# Minibinder design review: ribonuclease VapC

The target is the bacterial ribonuclease VapC.

Target sequence: MNEVEKSLLDTDILSEIIKRVNPRIIVKANSYLNQFDKYTISAITVMEIVEGWQKRKQEKRLQQFLTILASQEILSFDLTEAILAGKIYADLETTGKRIGYPDCMIAAIAIRHNLTLVTGNLSHYQRIQDLNYSLRLDNWRL

Starting binder: VNLNNVPRSHSRSVRVHAALFVRYRAAVASGRASPEELEELKERKTQYQKKAFAALDSDDDDDDGDEEEFRRLRR

Every structure here is a prediction, and every statement about binding is inferred from those predictions, with nothing measured.

## Step 1: F53H+D57K

Predicted affinity decreases with F53H+D57K, and the starting design remains the incumbent. In binder helix 2, F53 rests against target L14, Y39, I68 and Q72, whereas the smaller, more polar histidine keeps only Y39 and I68. Binder K57 gains a backbone hydrogen bond to target R61 but loses I18. Poorer coverage of a hydrophobic patch is a plausible cause, though either mutation could be responsible.

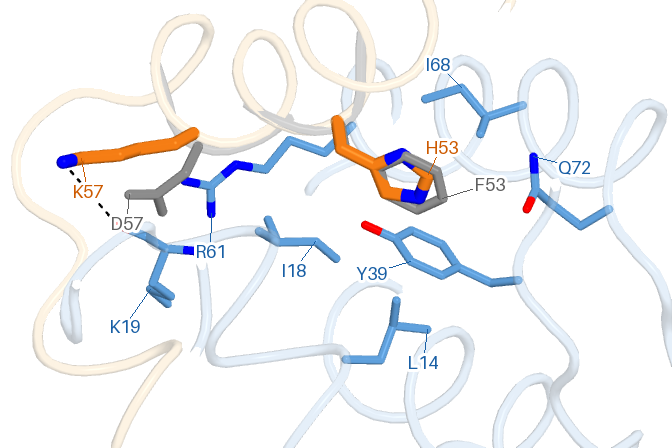
F53H+D57K beside target L14, I18, K19, Y39 and I68, with old side chains in gray, new ones in orange and target residues in blue. These views use one predicted model apiece and draw its polar contacts as dashes; the text follows the consensus of the predictions, so the two can differ.

## Step 2: R8L+F53W+D57A

R8L+F53W+D57A increases predicted affinity and becomes the incumbent. Binder W53 keeps the phenylalanine's partners and extends to target I18 and F65, suggesting that the patch has room for a larger ring system. Binder A57 lies against target I18 and K19 as the aspartate did, without placing a charge beside the isoleucine. Loop position 8 has no steady contact before or after. Tryptophan is the likeliest contributor, but it is not tested alone.

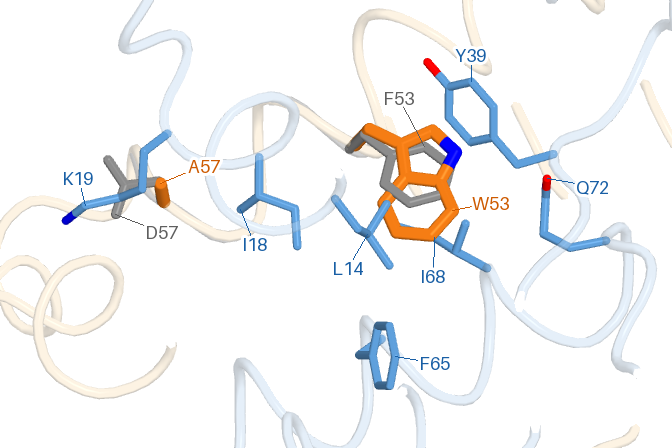
F53W+D57A with target L14, I18, K19, Y39, F65, I68 and Q72.

## Step 3: K42Q+Q49W+D59E+E69L

With K42Q+Q49W+D59E+E69L, predicted affinity decreases sharply, and the incumbent stays. The binder can no longer be placed reliably, so only the old contacts offer clues. In helix 2, binder K42 forms a salt bridge with target D37, while binder Q49 hydrogen-bonds to the D37 backbone and Q72. Glutamine removes the charge, and tryptophan probably cannot reproduce those bonds. Binder D59 and E69 have little target contact to lose.

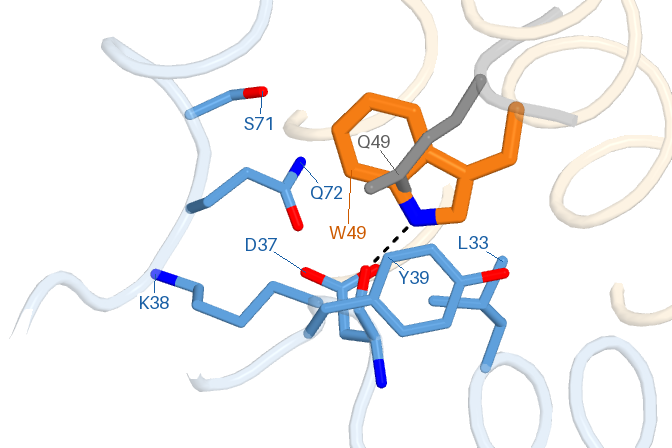
Q49W and the target residues L33, D37, K38, Y39, S71 and Q72.

## Step 4: H10F+H17F

Predicted affinity increases for H10F+H17F, making this the new incumbent. In the binder's N-terminal loop, F10 stays against target Q63 and Q64 but loses the histidine's packing and hydrogen bond with T67. In helix 1, F17 trades a hydrogen bond to target S71 for packing against it. Binder K45 also gains a salt bridge with target D37. Nonpolar rings may be easier to bury here than histidines, although the contacts alone do not explain the gain.

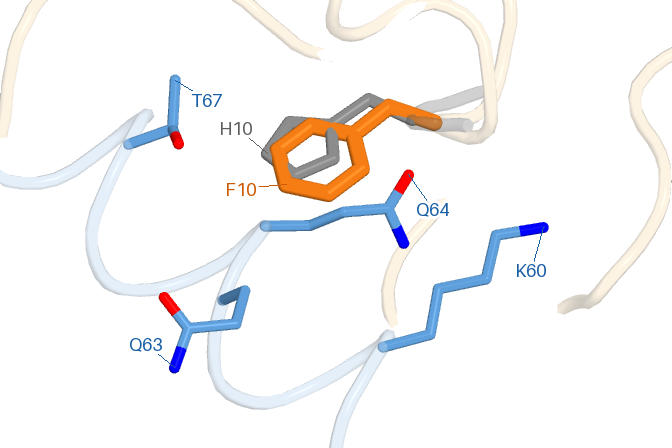
H10F next to target K60, Q63, Q64 and T67.

## Step 5: S9W+S11N+W53M

S9W+S11N+W53M decreases predicted affinity and is not kept. The binder's loop gains contacts, with W9 lying against target K60 and Q63 and N11 adding a hydrogen bond to K60. Binder M53, however, reaches only target I18 and Y39, giving up L14, F65, I68 and Q72. A narrow, flexible side chain seems a poor substitute for the broad indole, and the loop's gains do not make up the difference.

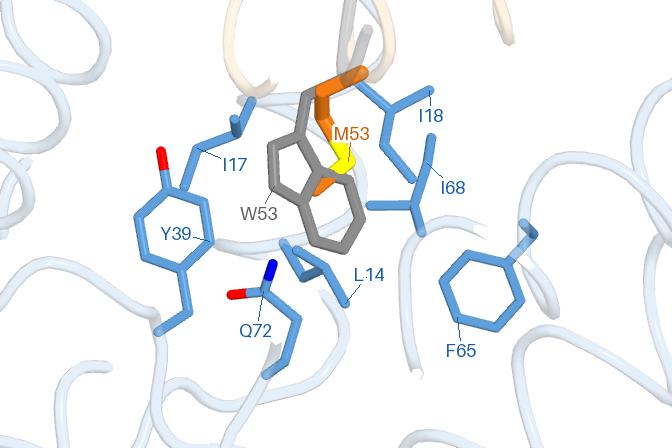
W53M among target L14, I18, Y39, F65, I68 and Q72.

## Step 6: F17Y+K42R+T46I+D59M

The combination F17Y+K42R+T46I+D59M increases predicted affinity and takes over as incumbent. Binder Y17 adds a hydrogen bond to target S71 while keeping the ring's packing. Where lysine only grazed target D37, the longer R42 forms a salt bridge and also bonds to the N34 backbone. Binder I46 brings a hydrophobic side chain onto target L33, and M59 makes no steady contact.

The pose also shifts, with F70 of binder helix 3 now meeting target I49 and W53. Any of these gains could contribute.

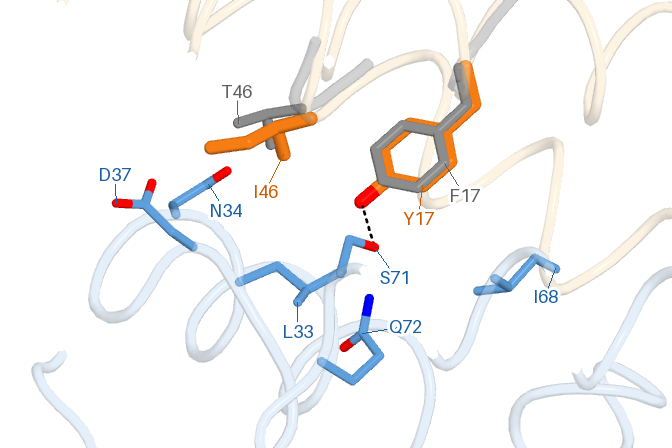
F17Y+T46I with target L33, N34, D37, I68, S71 and Q72.

## Step 7: Y17F+R42K+W53F+F70E

A large decrease in predicted affinity follows Y17F+R42K+W53F+F70E, so the incumbent stands. Binder F17 loses the hydrogen bond to target S71, and K42 keeps the D37 salt bridge but not the N34 bond. Binder F53 falls short of target L14 and F65. Binder E70 leaves target S15, I49 and W53, a largely nonpolar surface ill suited to a carboxylate. The pose moves as well, and the cost cannot be assigned to one mutation.

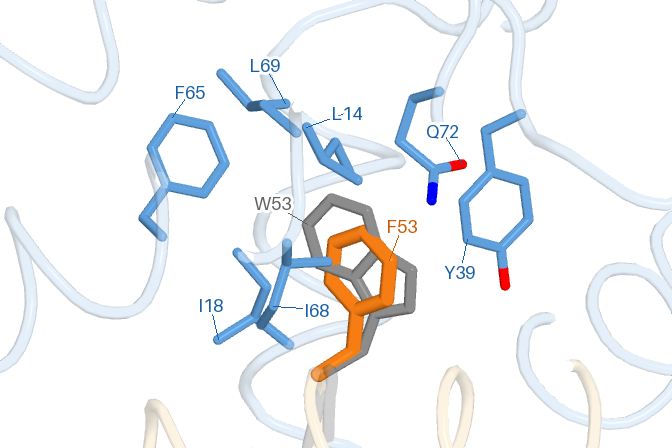
W53F against target L14, I18, Y39, F65, I68 and Q72.

## Step 8: L3I+K50S+A57V+E69A

Predicted affinity is essentially unchanged by L3I+K50S+A57V+E69A, and the incumbent is retained. Binder I3 keeps target A70 but loses T67, while V57 keeps target I18 but loses K19. Binder S50 replaces the lysine's packing on target N30 and L33, and its bond to N34, with a hydrogen bond to N30. Position 69 stays at the margin. These positions appear tolerant, although small gains and losses could be cancelling.

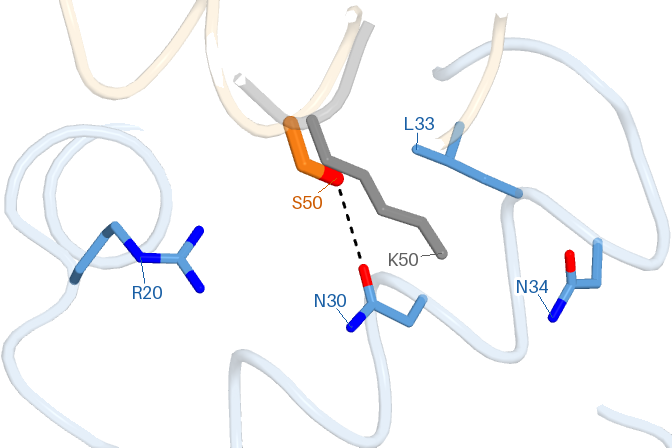
K50S near target R20, N30, L33 and N34.

## Step 9: V6A+F10Q

V6A+F10Q brings a decrease in predicted affinity and is dropped. Binder position 6 only brushes target T67 in either form. Binder Q10 hydrogen-bonds to T67, as histidine once did, but leaves Q63. In the shifted pose, binder S9 loses its backbone bond to target K60, and binder F70 leaves target I49 and W53. The new hydrogen bond seems not to repay these losses.

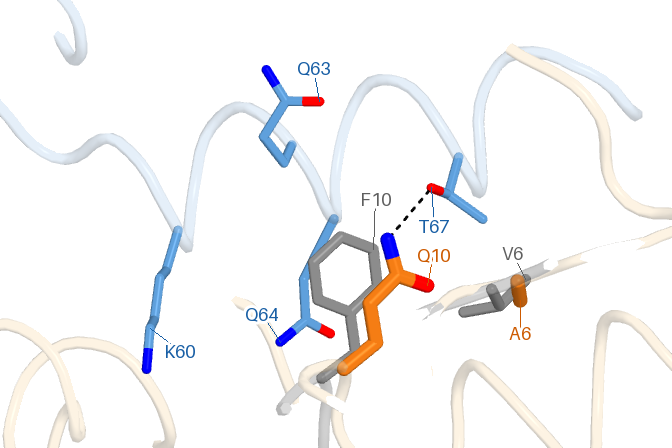
V6A+F10Q alongside target K60, Q63, Q64 and T67.

## Step 10: F21N+E69Y

Predicted affinity decreases with F21N+E69Y, leaving the incumbent in place. In binder helix 1, F21 covers target S71, whereas the small, polar asparagine merely grazes D37. In helix 3, Y69 settles against target G52. The pose shifts, parting binder L3 from target A70 and binder S9 from target K60. Losing the ring at 21 may loosen this side of the interface, but the tyrosine could also drive the movement.

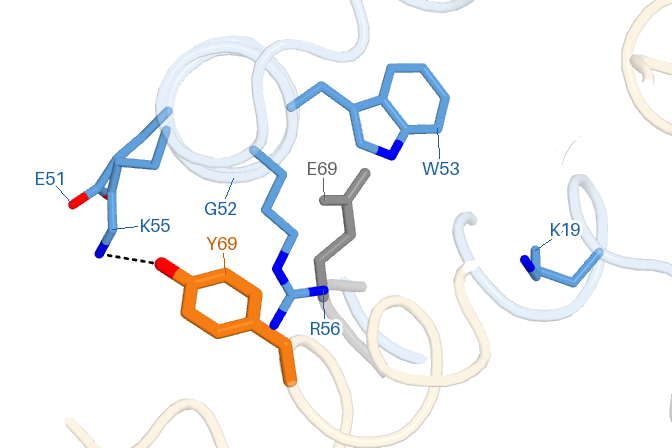
E69Y facing target K19, G52, W53 and R56.

## Step 11: F10Y+I46V+D64M+E69D

F10Y+I46V+D64M+E69D leaves predicted affinity about level, and the incumbent holds. The conservative mutations preserve packing: binder Y10 keeps target Q63 and Q64 and adds T67, while V46 still meets target L33. Binder M64 newly reaches target K19, R61 and the W53 backbone, and D69 forms a salt bridge with target R56. These additions bring no net benefit, perhaps because binder S9 and V14 lose their contacts with target K60 and Q64.

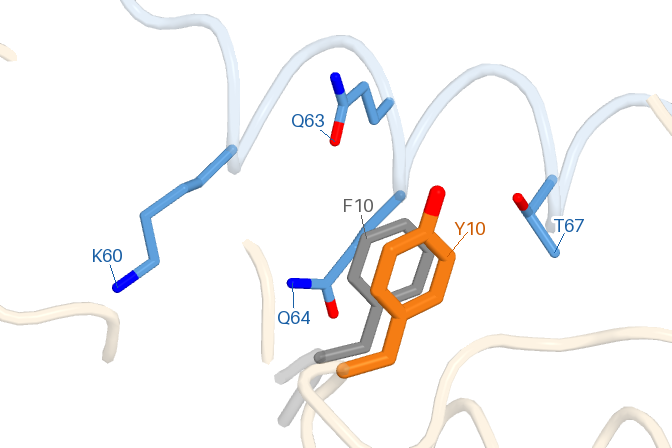
F10Y with target K60, Q63, Q64 and T67.

## Step 12: F10I+R42V+L73F

Predicted affinity decreases steeply for F10I+R42V+L73F, which is discarded. Binder I10 retains target Q63 and Q64, and F73, near the C-terminus, moves from target D12 onto T11, S15, E48 and I49. The clearest loss is at binder 42, where short, uncharged valine makes neither the salt bridge to target D37 nor the bond to N34. Binder K45 picks up a D37 salt bridge, so the arginine's particular geometry may matter beyond its charge, though R42V is not isolated.

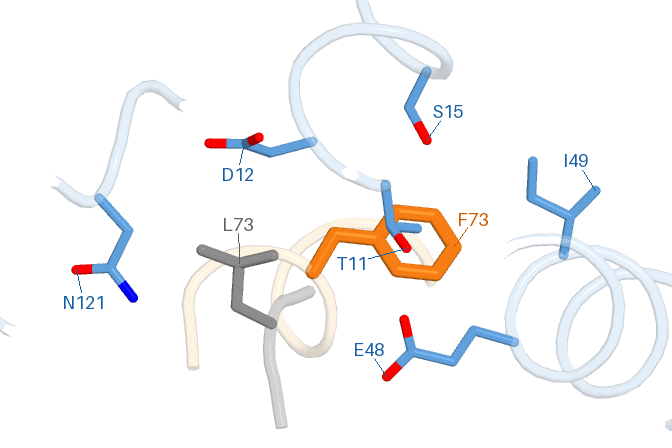
L73F beside target T11, D12, S15, E48 and I49.

## Step 13: F10Y+W53F+F70W

With F10Y+W53F+F70W, predicted affinity decreases, and the incumbent is unchanged. Binder Y10 adds target T67, as in the neutral step 11, which points suspicion at the other mutations. Binder F53 loses target F65, and nearby Q49 and K50 lose hydrogen bonds to the target's D37 backbone and N34. Binder W70 has no steady contact, possibly because it is too bulky to sit where phenylalanine does. Aromatic residues do not appear interchangeable at these sites.

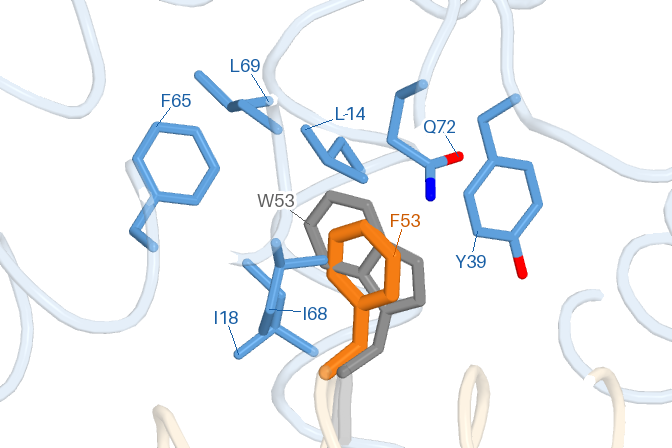
W53F surrounded by target L14, I18, Y39, F65, I68 and Q72.

## Step 14: L56A+D63S+D66E+R75E

L56A+D63S+D66E+R75E decreases predicted affinity and is set aside. In binder helix 2, L56 nestles among target I18, W53, Q64, F65 and I68. Alanine reaches only Q64, probably leaving hydrophobic space unfilled. Binder E66 keeps the aspartate's charge but loses its salt bridge to target R56, while positions 63 and 75 remain without steady contacts. New salt bridges from binder R71 and R74 to target D12 and D10 do not compensate.

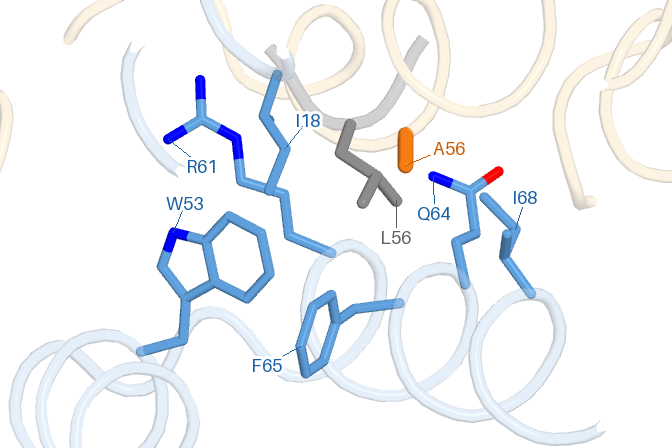
L56A amid target I18, W53, R61, Q64, F65 and I68.

## Step 15: Q49V+D61F+E69S+R71A

Q49V+D61F+E69S+R71A produces a large decrease in predicted affinity, so the incumbent remains. Binder V49 still touches target L33, but without an amide it cannot bond to the D37 backbone or Q72. Loop residue F61 gains packing on target K19, W53 and R61, and binder positions 69 and 71 have little or no contact either way. The lost hydrogen bonds are the most plausible cause, consistent with step 3.

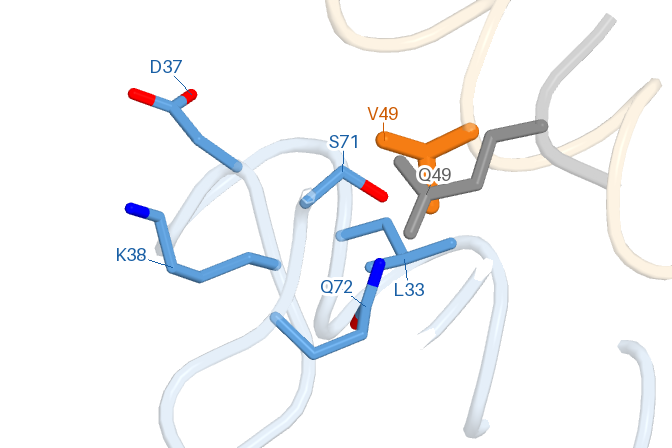
Q49V near target L33, D37, K38, S71 and Q72.

## Step 16: V14D+Q49G

Predicted affinity decreases markedly with V14D+Q49G, and the incumbent is kept. Binder G49 loses all the glutamine's contacts, and glycine may also destabilize helix 2. In helix 1, D14 adds target T67 and I68 to the valine's contact with Q64, but this puts a charge against a hydrophobic side chain. The pose shifts, detaching binder L3 and breaking the bond from binder S9 to target K60. Both mutations could be costly.

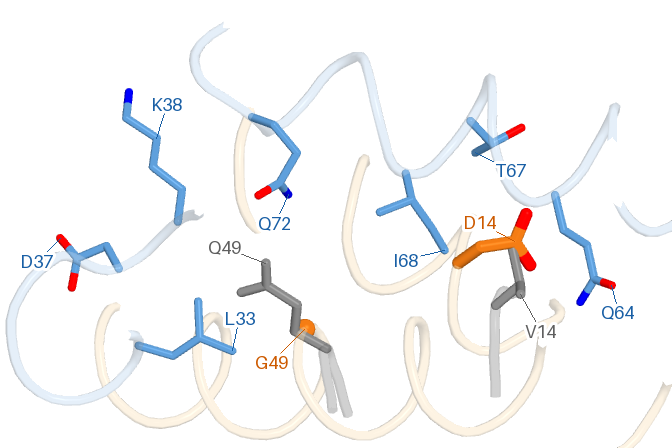
V14D+Q49G with target L33, D37, Q64, T67, I68 and Q72.

## The best design and what VapC wants

The best design is that of step 6, carrying R8L+H10F+H17Y+K42R+T46I+F53W+D57A+D59M. Its predicted affinity is far higher than the starting binder's, and its interface is modelled with confidence.

Final binder: VNLNNVPLSFSRSVRVYAALFVRYRAAVASGRASPEELEELRERKIQYQKKAWAALASMDDDDDGDEEEFRRLRR

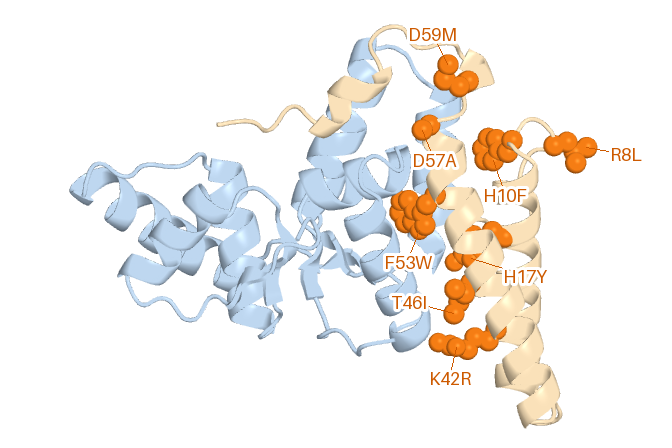
The whole final complex, with the target in pale blue, the binder in pale orange and side chains that differ from the start as orange spheres.

Because mutations always come in groups, preferences at single positions are inferences. The predictions favor a hydrophobic core on binder helix 2, with W53 and L56 covering the patch around target I18, Y39, F65 and I68. Every design that puts a smaller residue at either position fares worse.

Beside that core, they favor precise polar contacts: binder Q49 bonding to target Q72 and the D37 backbone, and binder R42 engaging target D37 and N34. Every replacement of Q49, and every loss of charge at 42, accompanies a large predicted decrease.

Around the edges, the favored binder residues are phenylalanine or tyrosine at 10 against target Q63 and Q64, Y17 and F21 over target S71, isoleucine or valine at 46 on target L33, and F70 against target I49 and W53. Alanine or valine suits binder 57, and positions 3, 50 and 69 accept some variation.

The predictions argue against placing charges on the hydrophobic patches, enlarging binder F70, or giving up the core and its neighboring hydrogen bonds in exchange for extra contacts at the rim.